Changing a minibinder against a LytR/AlgR response regulator

Our target is a LytR/AlgR family response regulator transcription factor from Hymenobacter.

Here is its sequence: MPLTDILWLEAYGNYVKVHTATGRLVVTDTLRRLLANELPAPAFLRVHKSYVVPLQQVERMEGNQLTVRGGQVLPLGAAFRQDFLRHWPGTAG

And here is the minibinder we start from: MEEEREERDEDEEEAERLFRRAIRRLRRFVRAYERRREESGGRDDPEVLRIFRELQREAQALLLRFLRRRAIHEENQ

Structure prediction before any mutation:
Amino acid sequence: MPLTDILWLEAYGNYVKVHTATGRLVVTDTLRRLLANELPAPAFLRVHKSYVVPLQQVERMEGNQLTVRGGQVLPLGAAFRQDFLRHWPGTAG
Amino acid sequence: MEEEREERDEDEEEAERLFRRAIRRLRRFVRAYERRREESGGRDDPEVLRIFRELQREAQALLLRFLRRRAIHEENQ
């Protein structure tokens, strides 16, 4: 298992929380800027106004919810659903 | 004291350069990957997917090194 993987990113005021397998980082940034400059699609996808996930860390989609590796459940916003479905291969099968 | 600050600045610049290089590689690969999917009717080539995963892992490791140097707070578990 990767020891230092980013699991999801969260908008937090003027900051972004970066949730990793080993802990959390807080940086001064926005999800929009990170996606434009450091988090290329479809490797990283915005799934909600407040959340970005690495595509490979998404284990399951159930309705309007995504489960990320490690068990965290995140909302899949309606505006982001079509783009997510276009790129996420599902349970590899 | 001023030497320590300059050494930290140089380390941060190097980490940023390494990260930017990795991101450029990943972006070039993503463009090629999307083109290949279109040519194959949307099917993913297993070998291409494997390379994509490897580049993504490399970029994530460098991204974390870069972000840790710029973080205003870090909480380890």
């Amino acid at each position: 298992m990767p020891l230092t993987d980013i699991l999801w990113l969260e908008a937090y005021g003027n900051y972004v929380k970066v949730h990793t397998a080993t802990g959390r980082l807080v940086v001064t940034d926005t999800l929009r800027r990170l996606l434009a400059n450091e988090l290329p699609a479809p490797a990283f996808l915005r799934v909600h106004k407040s959340y970005v996930v690495p595509l490979q860390q998404v284990e399951r989609m159930e309705g309007n919810q995504l489960t990320v590796r490690g068990g965290q459940v995140l909302p899949l916003g309606a505006a982001f659903r079509q783009d997510f479905l276009r790129h996420w291969p599902g349970t590899a099968g | 004291m001023e030497e320590e600050r300059e050494e930290r600045d140089e380390d941060e610049e190097e980490a940023e350069r390494l990260f930017r290089r990795a991101i450029r590689r990943l972006r070039r690969f993503v463009r090629a990957y999307e083109r290949r999917r279109e040519e194959s009717g949307g099917r993913d080539d297993p070998e291409v997917l494997r390379i994509f995963r490897e580049l993504q892992r490399e970029a994530q490791a460098l991204l974390l090194r870069f972000l840790r140097r710029r973080a205003i707070h870090e909480e380890n578990q």

Every structure we discuss, and every gain, loss or tie, is a computed estimate rather than a measurement.

Trial 1. Under F19Y/R27L/I72L/E74P, interaction with the target is predicted to be strongly disfavoured. In the starting design, binder Phe19 rests on target Glu38, and binder Arg27 hydrogen-bonds to the target backbone at Ala36 and Asn37. In the binder's strand, Ile72 pairs with target Val26 and Glu74 lies against target Leu25. The variant has no reliable pose. Proline lacks a backbone NH and may disrupt the strand, but we cannot separate four simultaneous changes. The starting design remains the running best.

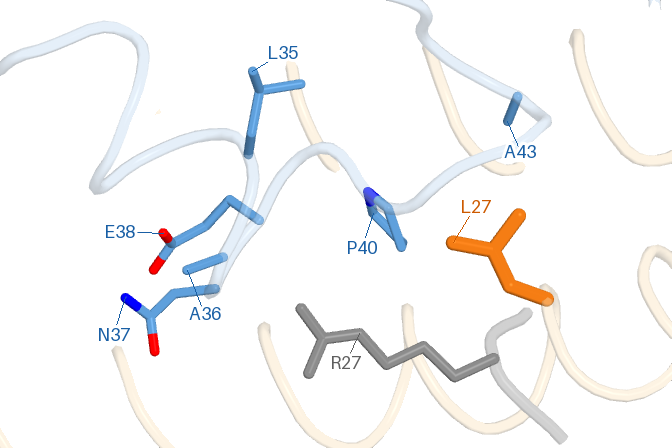
R27L near target Ala36, Asn37 and Pro40, with the old side chain gray, the new one orange and target residues blue. The close-ups each come from a single predicted structure, whose polar contacts are dashed; a bond that most other predictions lack is treated as absent in the text.

Trial 2. We try D11L, and the predicted verdict is a loss. Binder Asp11 sits in the first helix and makes no lasting contact with the target. Yet with a hydrophobic leucine replacing its charge, the binder can no longer be placed with confidence. The contacts don't explain this result.

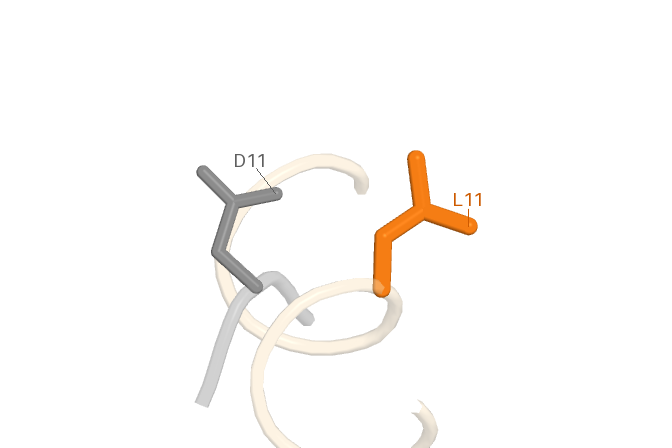
D11L, with the variant laid onto the earlier design's pose and no target residue close enough to draw.

Trial 3. With V30M, the modelled binder holds the target about as firmly. Binder Val30, in the first helix, leans on target Pro42, and the longer methionine does the same. Nearby, binder Arg20 picks up target Asn37 and Glu38, and binder Ile23 meets target Pro40, without a net benefit. Either hydrophobic side chain seems adequate here, and the valine stays.

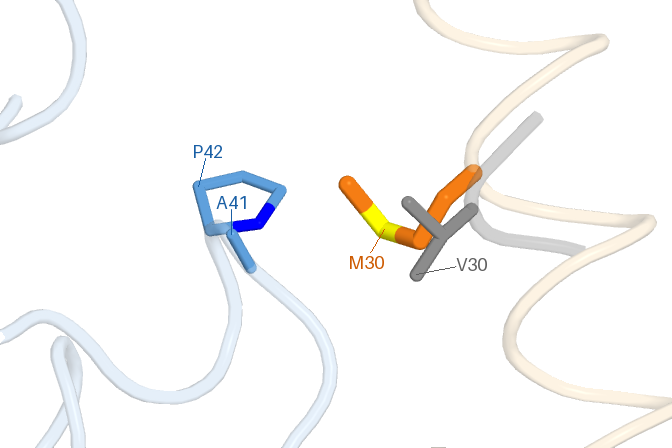
V30M beside target Ala41 and Pro42.

Trial 4. If R53A is introduced, the computed verdict for binding is essentially no change. Binder Arg53, in the second helix, only grazes target Gln56, as does alanine. Elsewhere, binder Glu34 gains a hydrogen bond to target His87, while binder Arg27 loses one to target Ala36. The long, charged side chain at 53 apparently contributes little, and the change is not carried forward.

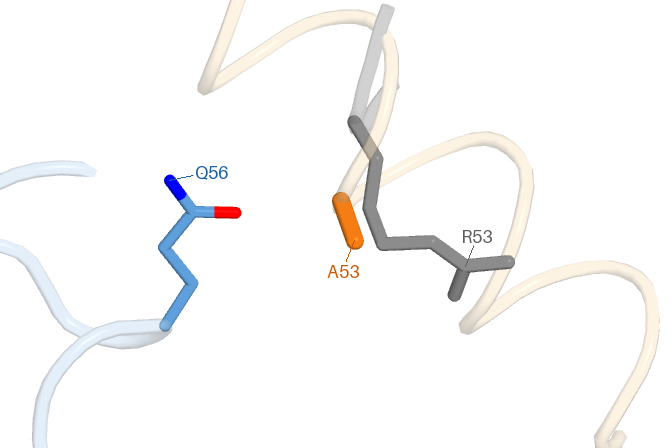
R53A next to target Gln56.

Trial 5. Make Q56T, and the binder is expected to bind much as before. The binder's Gln56, in the second helix, touches target Ala43 and the target's own Gln56, and hydrogen-bonds to the Ala43 backbone. The shorter threonine keeps the packing but gives up the bond. That bond may be dispensable, or offset by new contacts from binder Ile23 and Glu34. We keep the glutamine.

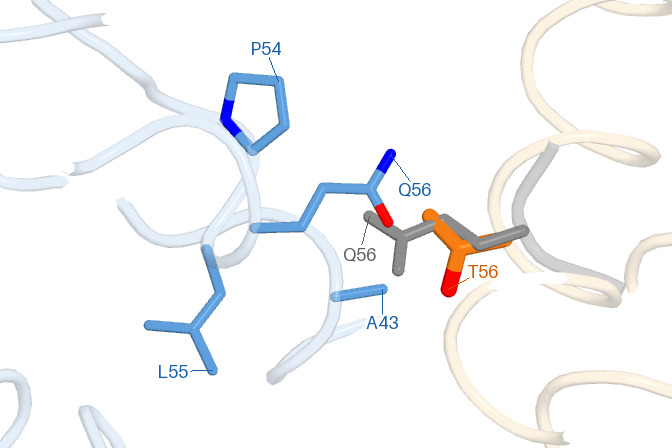
Q56T among target Ala43, Pro54, Leu55 and Gln56.

Trial 6. If R27K/A71S/I72A/Q77L is made, the prediction is that binding is compromised. Besides altering binder Arg27, this reaches along the binder's tail, where Ala71 meets target Leu25, Ile72 covers target Tyr15 and Val26, and Gln77 makes a backbone bond with target Thr22. The variant's placement is uncertain. Trimming isoleucine to alanine removes hydrophobic surface, a plausible cost, though any of the four could be responsible.

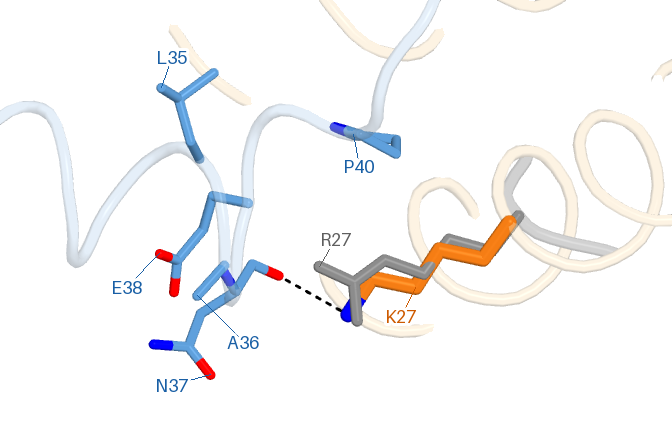
R27K with target Ala36, Asn37, Glu38 and Pro40.

Trial 7. Under Q60M, the predicted interaction is largely unaffected. Binder Gln60, in the second helix, lies against target Phe44; methionine instead settles against target Asp5, Ile6 and Pro54. Both side chains are flexible and unbranched, so this looks like an even trade of neighbours. The running best is still the starting design.

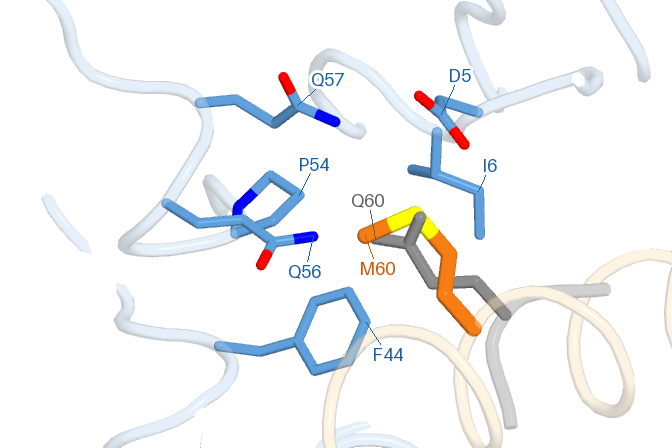
Q60M amid target Asp5, Ile6, Phe44 and Pro54.

Trial 8. Next is E74S, and the computed verdict is a loss. In the binder's strand, Glu74 rests on target Leu25, whereas serine only brushes target Arg24 and Leu25. We tend to think of glutamate as a charge, but it also has two methylene groups that can cover a hydrophobic neighbour. Serine is probably too short to do that.

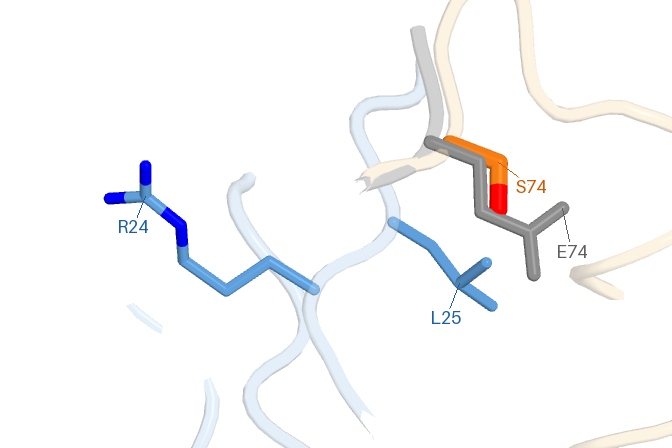
E74S alongside target Arg24 and Leu25.

Trial 9. With Q60W, the binder is predicted to hold the target far less firmly. We go from binder Gln60 against target Phe44 to a complex with no dependable arrangement. Since methionine is tolerated here, losing the polar amide is unlikely to be the trouble. More likely, tryptophan's broad, rigid ring cannot fit where a slender chain can.

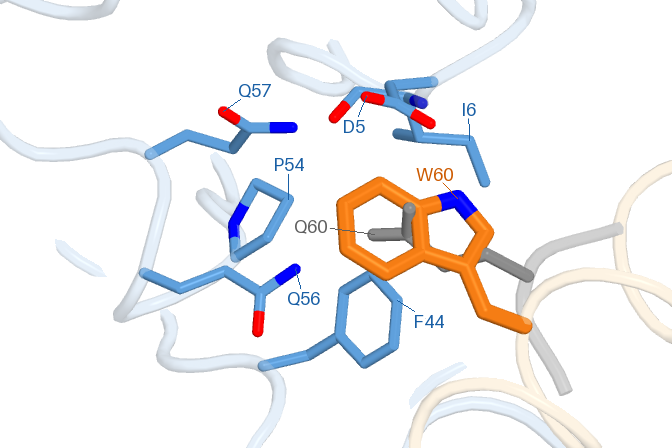
Q60W with target Asp5, Ile6, Phe44 and Pro54 around it.

Trial 10. If R37I/L67Q/E74K/E75N is introduced, the predicted verdict for binding is severe impairment. Binder Arg37 only skims target Arg86 and His87, but binder Leu67, in the second helix, sits on target Val18 and Val27. In the binder's strand, Glu74 meets target Leu25 and Glu75 forms a salt bridge with target Arg24. No trustworthy pose emerges. Putting an amide on a hydrophobic patch and removing a charge pair could both hurt, but neither is tested alone.

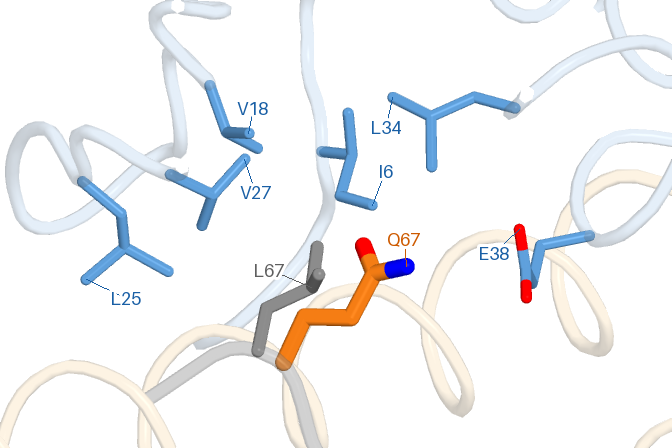
L67Q, with the variant laid onto the earlier design's pose, near target Val18, Val27 and Leu34.

Trial 11. Put in R53Q, and the modelled binder binds about as readily as before. Binder Arg53's glancing touch on target Gln56 disappears with glutamine. Together with the alanine result, this suggests that position 53 lies at the rim and matters little. The change is not kept.

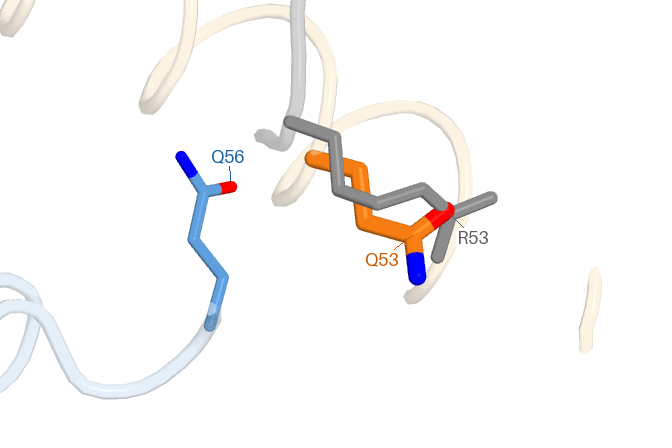
R53Q shown with target Gln56.

Trial 12. If F52L/Q60M/A71I/E75A is made, binding is expected to be badly compromised. Beforehand, binder Phe52 just reaches target Ala43, binder Gln60 meets target Phe44, and binder Ala71 sits against target Leu25; afterwards, the pose is unresolved. Q60M is neutral alone, so suspicion falls on the others or the combination. Isoleucine may crowd position 71, and alanine at 75 cannot form the salt bridge to target Arg24.

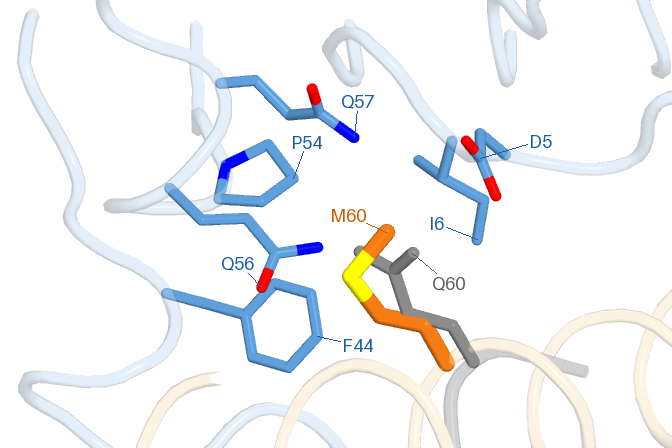
Q60M in this variant, near target Ile6, Phe44 and Pro54.

Trial 13. Under F19M, interaction with the target is predicted to be favoured. Binder Phe19, in the first helix, lies on target Glu38, and methionine keeps that contact. Binder Ile23 now joins it there, while binder Leu63 and Leu67 let go of target Ile6 and Val18, respectively. Perhaps a flexible chain lets the helix settle more comfortably than a ring does, though the contacts leave the reason open. F19M is carried forward as the running best.

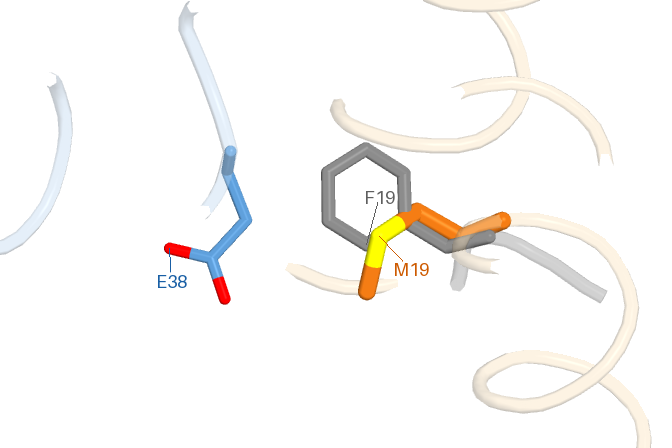
F19M beside target Glu38.

Trial 14. On that background we try R27P/Q56L/I72F/E75D, and the predicted verdict is a heavy loss. The binder shifts, and its positions 27, 56 and 75 lose steady contact, including bonds to target Ala36, Asn37, Ala43 and Arg24. Binder Phe72 keeps the backbone bond to target Val26, but not isoleucine's packing on Tyr15 and Val26. Binder Met19, Ile23 and Leu26 also lose their packing. Proline may distort the first helix, and aspartate may be too short for the salt bridge, but we cannot apportion the damage.

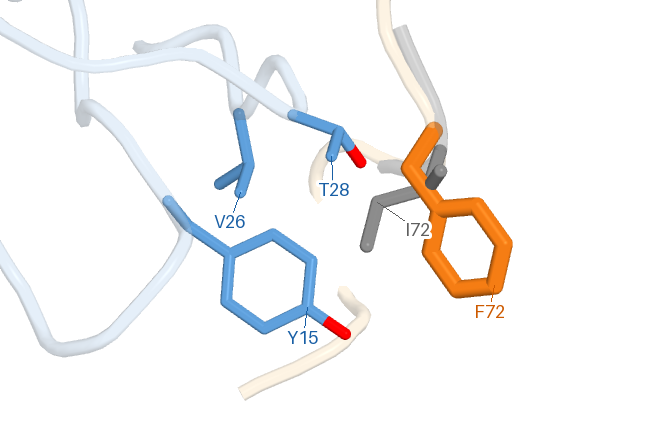
I72F with target Tyr15, Val26 and Thr28.

Trial 15. With R37K/R57A/L63G/E74Q, the binder is predicted to hold the target far more firmly than the running best does. In the binder's first helix, Lys37 hydrogen-bonds to target His87, replacing arginine's bond to the backbone of target Arg86. In its second helix, Ala57 drops a faint contact with target Asp5, and Gly63 gives up leucine's packing on target Glu38, only grazing target Ile6 and Leu39. Binder Gln74, about as long as glutamate, stays on target Leu25. Elsewhere, binder Tyr33 replaces Val30 on target Pro42, and binder Arg43 gains bonds to the target backbone at Leu85 and Arg86, while binder Met19 and Arg20 lose contacts with target Glu38. Removing leucine's bulk may let the helices reseat, but no single change can claim the credit. All four join F19M in the running best.

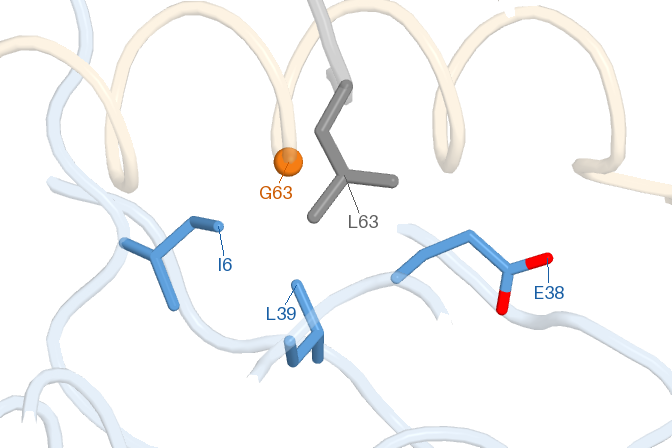
L63G facing target Ile6, Glu38 and Leu39.

Trial 16. If R27V/E34Q/R43H/L49E is introduced, the computed verdict for binding is major impairment. Binder Arg43, in the loop between the helices, bonds to the backbone of target Leu85, Arg86 and Trp88 and lies against Trp88; histidine keeps none of this. Binder Leu49 touches target Pro89, and glutamate does not. Binder Val27 swaps arginine's bond to target Ala36 for packing on target Pro40, while position 34 stays marginal. Binder Leu26, Tyr33 and Phe52 lose contacts too. Losing the hold on the target's C-terminal stretch is a plausible cause, though not an isolated one, and the changes are dropped.

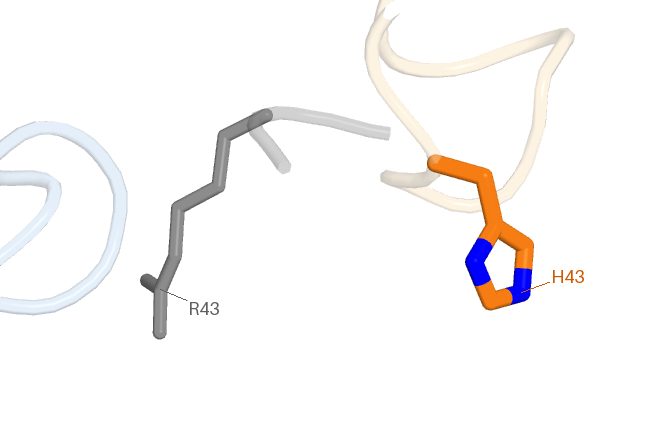
R43H, with the old binder laid onto the new pose and no target residue near enough to draw.

So the best design overall comes from trial 15. It carries F19M/R37K/R57A/L63G/E74Q, has a confidently modelled interface, and is predicted to bind far better than the start.

Its sequence is: MEEEREERDEDEEEAERLMRRAIRRLRRFVRAYERRKEESGGRDDPEVLRIFRELQAEAQALGLRFLRRRAIHQENQ

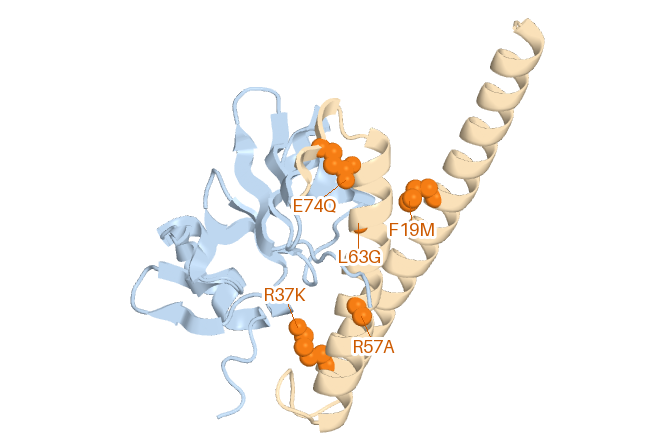
The whole final complex, with the target pale blue, the binder pale orange and the side chains that differ from the start as orange spheres.

What, then, does this target want? The predictions favour a binder strand that pairs backbone to backbone with target Arg24 and Val26. Along it, they favour isoleucine at 72 against target Tyr15, glutamate or glutamine at 74 to reach target Leu25, and glutamate at 75 opposite target Arg24.

On the helices, the favoured model uses hydrophobic side chains: binder Leu67 on target Val18, Val27, Leu34 and Leu39, binder Leu64 on target Ile6, and binder Leu26, Val30, Tyr33 and Phe52 around target Pro40 and Pro42. Long polar side chains at binder 27, 56 and 60 bond to the target backbone, and binder Lys37, Arg43 and Leu49 engage the target from Leu85 to Pro89. Methionine is preferred to phenylalanine at 19, while glycine at 63 is supported only as part of a group.

Finally, the predictions argue against tryptophan at binder position 60, serine at 74 and, for unexplained reasons, leucine at 11. More tentatively, because those changes come in groups, they discourage proline in the first helix or the strand, polar replacements for binder Leu49 and Leu67, and shortening binder Arg43 or Glu75.